The target is an excisionase-family DNA binding domain-containing protein from Sphingomonadaceae.

Target sequence: MIRKVKSEASVYASTDMVVASPLAVRVPQAVAMLGISRSKLYEFIQSGEIEIVKIGRATLLPVDGLGRFLEKHRNIQNPDA

Starting nanobody, numbered sequentially rather than by an antibody scheme: QVQLVESGGALVQPGGSLRLSCAASGFTISNAVLRWYRQAPGKEREWVAGMMDDESFTSYEDSVKGRFTISRDDARNTVYLQMNSLKPEDTAVYYCNVNSSGNYWGQGTQVTVSS

A model of the two together, with the target as the first chain:
Amino acid sequence: MIRKVKSEASVYASTDMVVASPLAVRVPQAVAMLGISRSKLYEFIQSGEIEIVKIGRATLLPVDGLGRFLEKHRNIQNPDA
Amino acid sequence: QVQLVESGGALVQPGGSLRLSCAASGFTISNAVLRWYRQAPGKEREWVAGMMDDESFTSYEDSVKGRFTISRDDARNTVYLQMNSLKPEDTAVYYCNVNSSGNYWGQGTQVTVSS
């Protein structure tokens, strides 16, 4: 997106949305995508419920793993649905 | 030669304490997510404790909270699990997991809590 000062109108002016579908995301983006706290995300990472991949110091979360995590929690809430 | 070696498992009486060690060689734990798991006979392996790569956050399975403490010594490249107030249900093989540039597992150390 080419930004102009004027094209940053009040509706979505500060949004720099990633249009592409990334294969993996970092912790801040995973927090935003899941809508849970960073502390809660860390608990799920530590328990192994959310998969991570370490590349050097970087901690990446595969997007398909986030999807599986959400699907698992949806099914627990409605096991008969 | 990447290797994780757990040690410190023993037979102890209920109420006793043990400290497990997990020594890493061939890679560093300094940027790794650290975990302990256990597996009792006939049961699935279950997570016990975890620590983020910068020590800023630790968490525990509910049944061990307040009794177990995960720690690390980066200078010795070693992960620890201090286990206090041990109960018979803590009997299991304990496994160290280190998630760094690879996801590494040790061979396990047996802990038996019996009177």

Every structure and effect on binding described here is a computed prediction, presumably a reasonable guess, and none has been measured.

## Mutant 1: M52I

The binder's M52, in CDR2, rests against Y42, I45 and Q46 on a target helix. With M52I, the mutant is expected to be a weaker binder, so the starting design remains the baseline. It can no longer be placed reliably on the target. Isoleucine is also hydrophobic, but it branches next to the backbone and probably cannot follow the helix surface as the long, flexible methionine does.

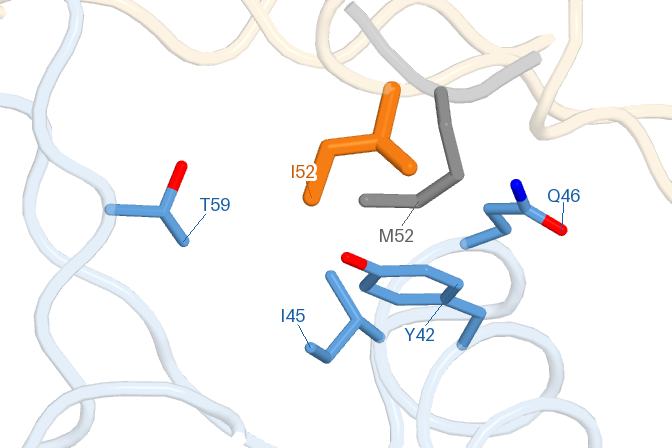
M52I beside target Y42, I45 and Q46, with the old side chain gray, the new one orange and target residues blue. Only one of the repeated predictions is pictured each time, with dashes for its possible hydrogen bonds; some don't hold up in repeat predictions, and the text doesn't count them.

## Mutant 2: G50D/N99D/S101D

Binder G50 grazes target Q46, while in CDR3, N99 lies against target I52 and S101 brushes target K54. Turning all three into aspartate brings a large predicted loss, and the baseline stays. No dependable binding position emerges. Burying a charge beside the target's isoleucine could be costly, as could crowding the space at binder position 50.

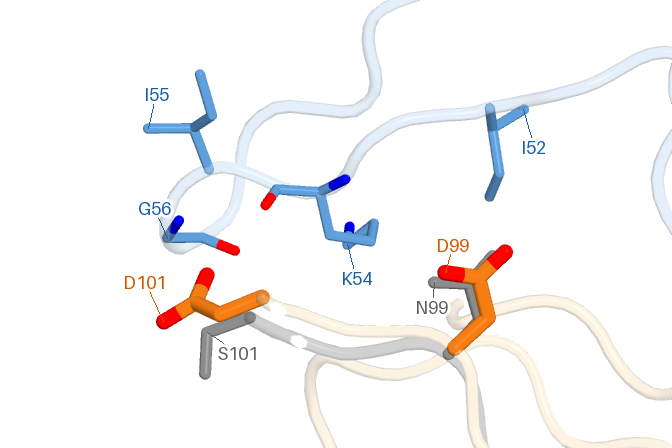
N99D and S101D overlaid on the baseline's pose, near target I52 and K54.

## Mutant 3: D53E/E55F/F57R

In the binder's CDR2, D53 forms a salt bridge with target K54, and E55 has no lasting contact. Binder F57 covers target S39, Y42, E43 and Q46, and makes a backbone hydrogen bond to Q46. The mutant comes out ahead in the prediction and becomes the baseline.

E53 keeps the salt bridge, and F55 finds no stable partner. The binder's new R57 retains the Y42 contact and the backbone bond but sits near the like charge of target R38. Elsewhere, binder R35 now touches target G48. These contacts do not clearly explain the gain.

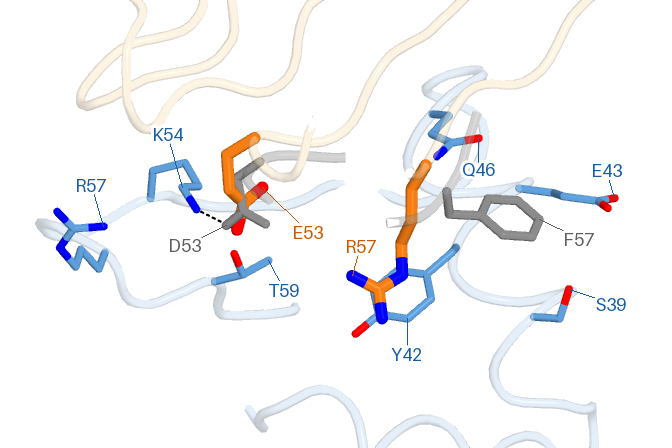
F57R and D53E with target S39, Y42, E43, Q46 and K54.

## Mutant 4: R35K/M52L/S100T

Binder R35 hydrogen-bonds to the backbone of target I45 and Q46. Binder M52 sits on the same helix, and S100 only skims target K54. Together the swaps are computed to be strongly unfavorable and are dropped.

The mutant's placement is uncertain, although each swap looks conservative. Lysine keeps the charge but lacks arginine's broad, flat hydrogen-bonding group, and leucine is shorter and more branched than methionine. Either difference might matter.

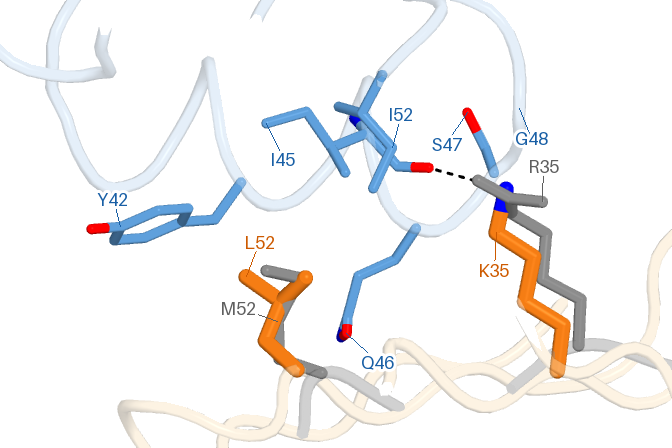
R35K and M52L near target Y42, I45, Q46 and G48.

## Mutant 5: N31Y/R35W/R57I

Binder N31 makes a backbone hydrogen bond to target K54 and also bonds to the target's R57. Binder R35 holds the helix backbone, and the binder's own R57 touches target Y42 and Q46. This is a much poorer predicted binder, leaving the baseline unchanged. It has no well-defined place on the target, perhaps because bulky, largely nonpolar groups replace polar ones, including the arginine that bonds to the helix.

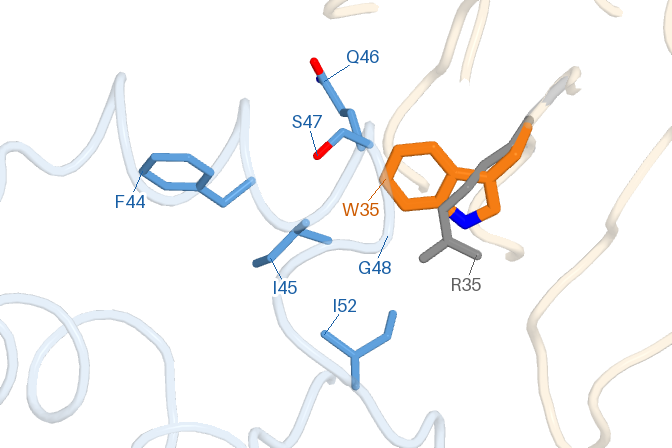
R35W superimposed on the baseline's pose, with target I45, Q46, S47 and G48.

## Mutant 6: N31D/A32G/T58Q

Binder N31 bonds to target K54 and R57, A32 has no regular partner, and T58 lightly touches target Q46. The result is a predicted gain, and all three swaps are carried forward.

D31 keeps the backbone bond to K54 and forms a salt bridge with the target's R57. G32 just reaches K54, and Q58 stays at the fringe of Q46. Binder F55 settles against target S39 and Y42, while binder R57 leaves Y42 and E53 loses its salt bridge. An acid suits the target's basic K54/R57 patch, but CDR2's contacts shift too, so D31 cannot take sole credit.

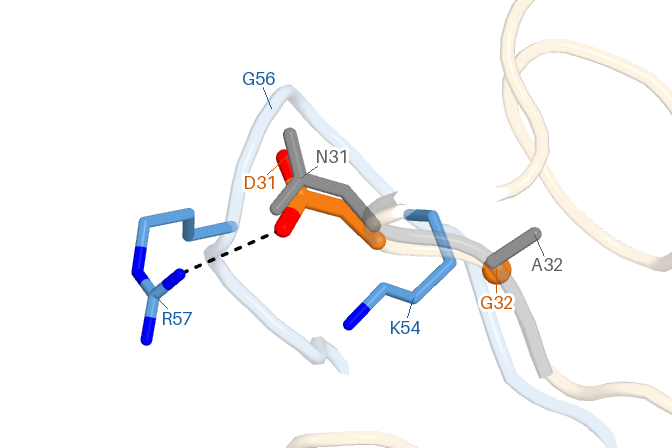
N31D and A32G facing target K54, G56 and R57.

## Mutant 7: D31G/G50S/S101K

Binder D31 pairs with the target's R57, while G50 and S101 make glancing contact with target Q46 and K54, respectively. The mutant falls far behind in the prediction and is set aside. No reliable complex is modelled. Removing an acid and adding a lysine plausibly works against the target's positive patch, and serine may crowd position 50.

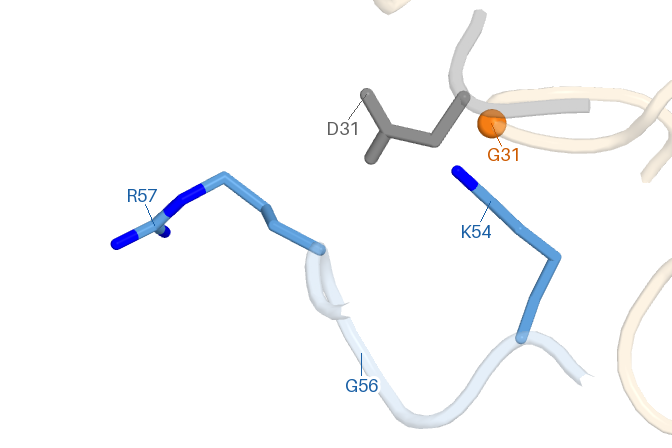
D31G beside target K54, G56 and R57.

## Mutant 8: G50E/N99T/S100G

Binder G50 is at the edge of target Q46, N99 leans on target I52, and S100 grazes target K54. A large loss is predicted, so the baseline holds. Where this mutant would sit is unclear. Glutamate needs far more room than glycine, and the CDR3 swaps could disturb the fit against I52, but these effects cannot be separated.

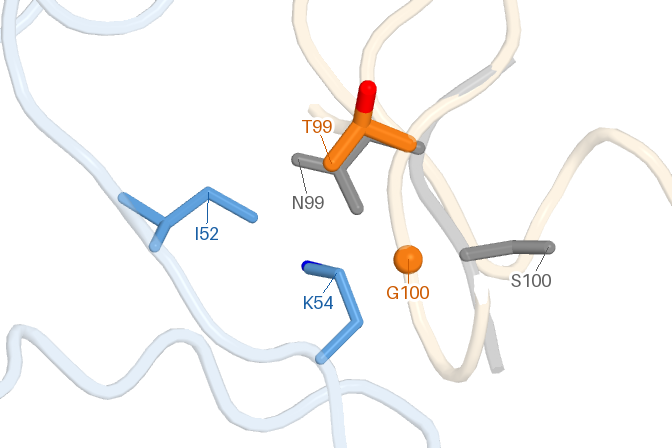
N99T and S100G laid over the baseline's pose, near target I52 and K54.

## Mutant 9: S56G

Binder S56, in CDR2, makes no persistent contact with the target. The S56G mutant is expected to be a stronger binder and takes over as the baseline.

The glycine has no stable target contact either, but its neighbors gain some. Binder G50 and M52 form backbone hydrogen bonds to target Q46, and binder R57 makes a salt bridge with target E43. Glycine allows backbone angles that are difficult for other residues, so it probably lets CDR2 seat more closely on the helix.

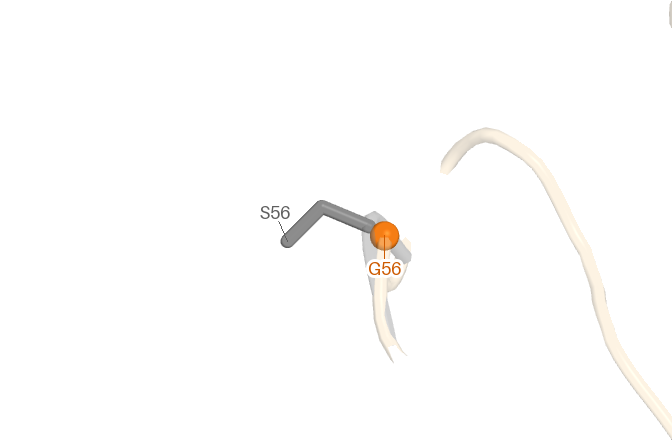
S56G, with no target residue near enough to be drawn.

## Mutant 10: R35Y/F55M/S59F

Binder R35 bonds to the backbone of target I45 and Q46, F55 lies across target S39, Y42 and E43, and S59 hydrogen-bonds to Q46. The combination is computed to be highly unfavorable and is not kept. Its binding position is unresolved. Phenylalanine cannot replace serine's hydrogen bond, tyrosine is unlikely to reproduce arginine's, and methionine lacks F55's flat ring, so all three swaps are suspects.

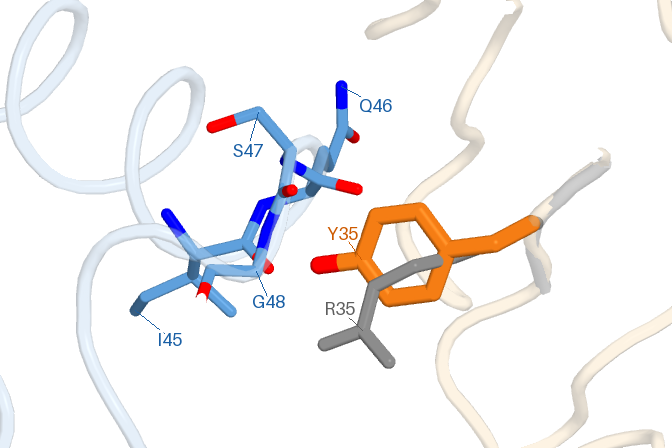
R35Y overlaid on the baseline's pose, beside target I45, Q46, S47 and G48.

## Mutant 11: M52T

Binder M52 nestles against target Y42, I45 and Q46, and now also has a backbone bond to Q46. M52T makes a far poorer predicted binder, and methionine stays.

Threonine only brushes Y42 and Q46. The binder also loses G50's bond to Q46, D54's contact with Y42 and F55's with target S39. As with isoleucine, a shorter, branched side chain seems unable to fill this site, and the surrounding loop loosens.

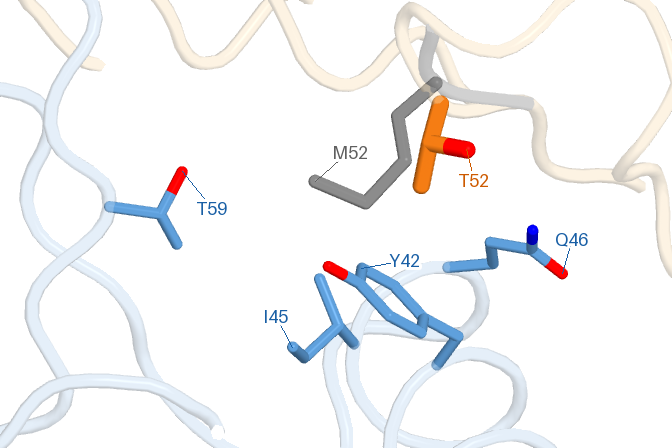
M52T against target Y42, I45 and Q46.

## Mutant 12: G32Y/G50T/R57T

Binder G32 skims target K54. Binder G50 and R57 both make backbone bonds to target Q46, and that arginine also pairs with target E43. The prediction puts this mutant well behind the baseline, which is retained. No convincing arrangement is found. Threonine at 57 cannot form the salt bridge, and side chains in place of the two glycines may obstruct a close approach.

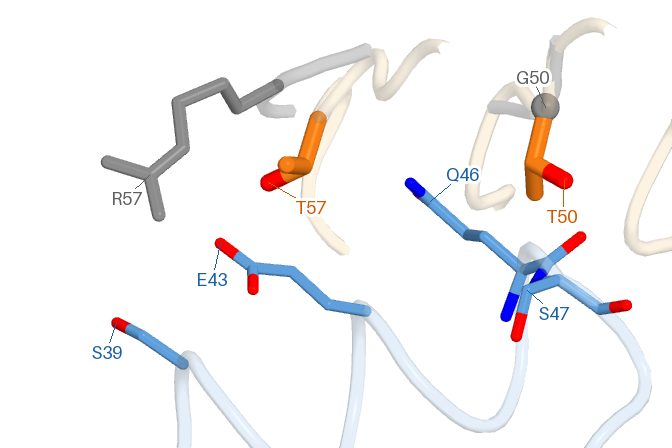
R57T and G50T superimposed on the baseline's pose, with target S39, E43, Q46 and S47.

## Mutant 13: Q58T

Binder Q58 has only marginal contact with target Q46, and Q58T restores the starting residue. The swap brings a large predicted loss, so glutamine is kept.

Threonine touches Q46 just as lightly. Binder V33 gains contact with target I45, and binder R57 with target Y42. However, G50 and M52 lose their backbone bonds to Q46, and D54 leaves Y42. Q58 therefore seems to act indirectly, by supporting the shape of CDR2, and may have contributed to the gain in mutant 6.

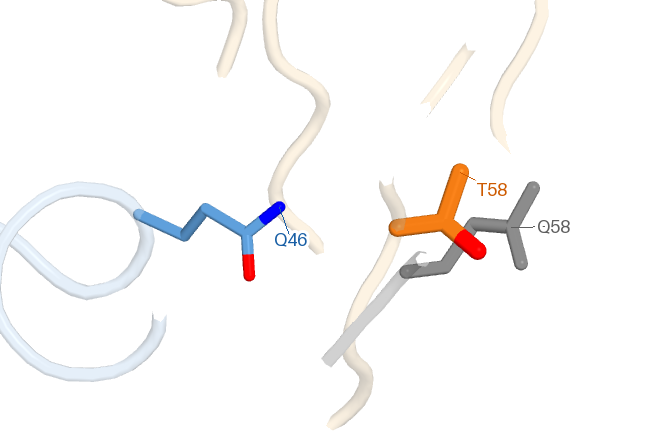
Q58T next to target Q46.

## Mutant 14: D31S/V33N/S100I

Binder D31 contacts target K54 and R57, V33 rests on target I52, and S100 is just within reach of K54. This mutant is expected to be a much weaker binder and is discarded. It cannot be positioned with confidence. Likely costs include putting a polar asparagine against the target's isoleucine and removing the acid beside its basic patch.

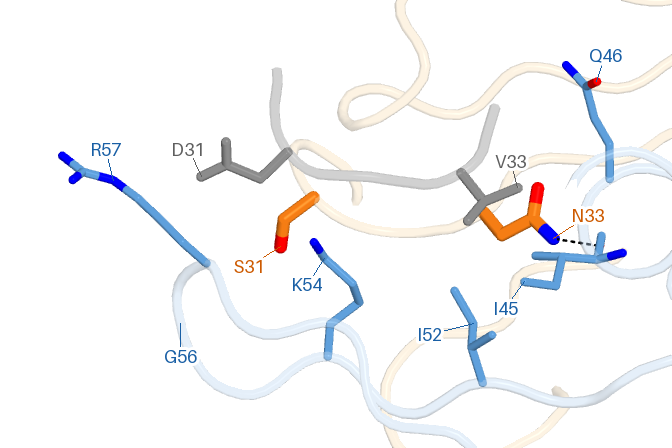
V33N and D31S with target I45, I52, K54 and R57.

## Mutant 15: R35Q/G50A/S100N

Binder R35 bonds to the backbone of target I45 and Q46, G50 bonds to Q46 through its own backbone, and S100 brushes target K54. The swaps are computed to be very unfavorable, and the baseline stands. The model offers no trustworthy placement. Glutamine can donate hydrogen bonds but lacks arginine's reach and charge, and even alanine's methyl group may be too much at position 50.

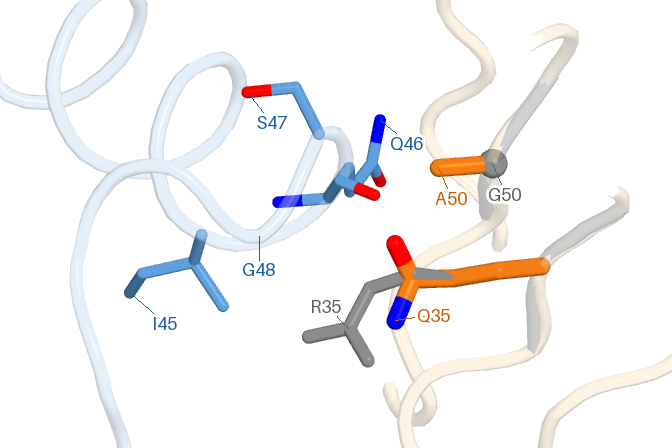
R35Q and G50A laid over the baseline's pose, near target I45, Q46, S47 and G48.

## Mutant 16: F55E/G56S/R57F

Binder F55 covers target S39, Y42 and E43, G56 has no regular contact, and binder R57 pairs with E43. Returning all three to their starting residues comes out far behind in the prediction, so they stay as they are in the baseline.

E55 makes no lasting contact, and neither does S56. F57 takes over the surface that F55 covered, and binder E53 gains bonds to target K54 and T59. Yet the E43 salt bridge disappears, along with the backbone bonds from G50 and M52 to target Q46. Those arrived with S56G, which suggests that how the loop seats matters more than simply covering this patch with a ring.

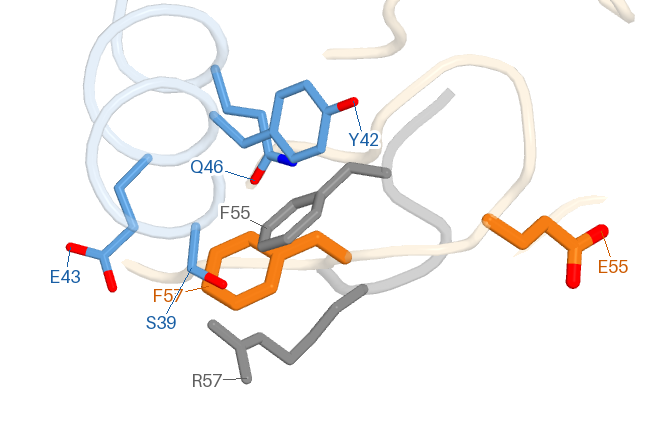
R57F and F55E beside target S39, Y42, E43 and Q46.

## Mutant 17: R35P

Binder R35 donates hydrogen bonds to the backbone of target I45 and Q46. For R35P the predicted loss is large, and arginine is retained. The mutant has no dependable position on the target. Proline cannot supply those bonds, which fits the other replacements tried here, although it may also distort the nanobody's own strand.

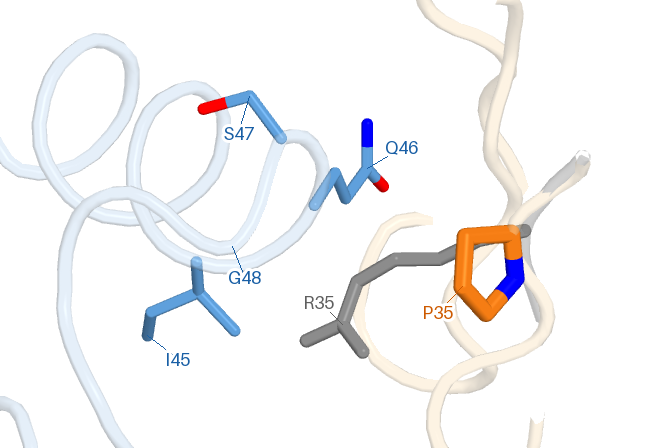
R35P overlaid on the baseline's pose, with target I45, Q46, S47 and G48.

## What the predictions favor

The best design is mutant 9, which carries N31D/A32G/D53E/E55F/S56G/F57R/T58Q. It is a far better predicted binder than the starting nanobody, and its interface is modelled with confidence.

Its sequence: QVQLVESGGALVQPGGSLRLSCAASGFTISDGVLRWYRQAPGKEREWVAGMMEDFGRQSYEDSVKGRFTISRDDARNTVYLQMNSLKPEDTAVYYCNVNSSGNYWGQGTQVTVSS

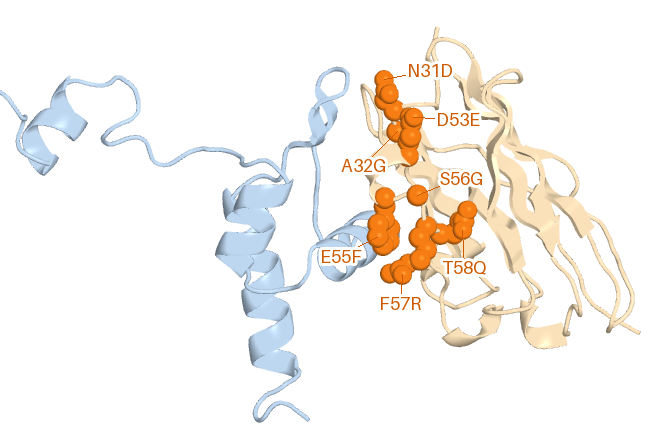
The whole final complex, with the target pale blue, the binder pale orange and side chains that differ from the start as orange spheres.

The predictions favor a binder built around the target helix that carries Y42, I45 and Q46. Target Q46 is the hub, hydrogen-bonding with binder R35, W47, G50, M52, R57 and S59. Arginine is preferred at binder position 35 to reach the helix backbone, and a long, unbranched methionine at 52 to fit its surface. Binder G56 and Q58 hardly meet the target, yet single swaps support both, probably because they shape CDR2.

Other preferences rest on contacts and combined swaps, so they are less certain. Along the helix, they are an aromatic at binder position 55 over target S39 and Y42, a positive residue at 57 for target E43, a small hydrogen-bonding residue at 59, and glycine at 50. Beyond it, binder V33 and N99 give target I52 compact, uncharged partners, and an acid at 31 suits target K54 and R57.

The predictions argue against replacing binder R35, putting short or branched residues at 52, adding a side chain at 50, and undoing G56 or Q58 merely because they look remote from the interface.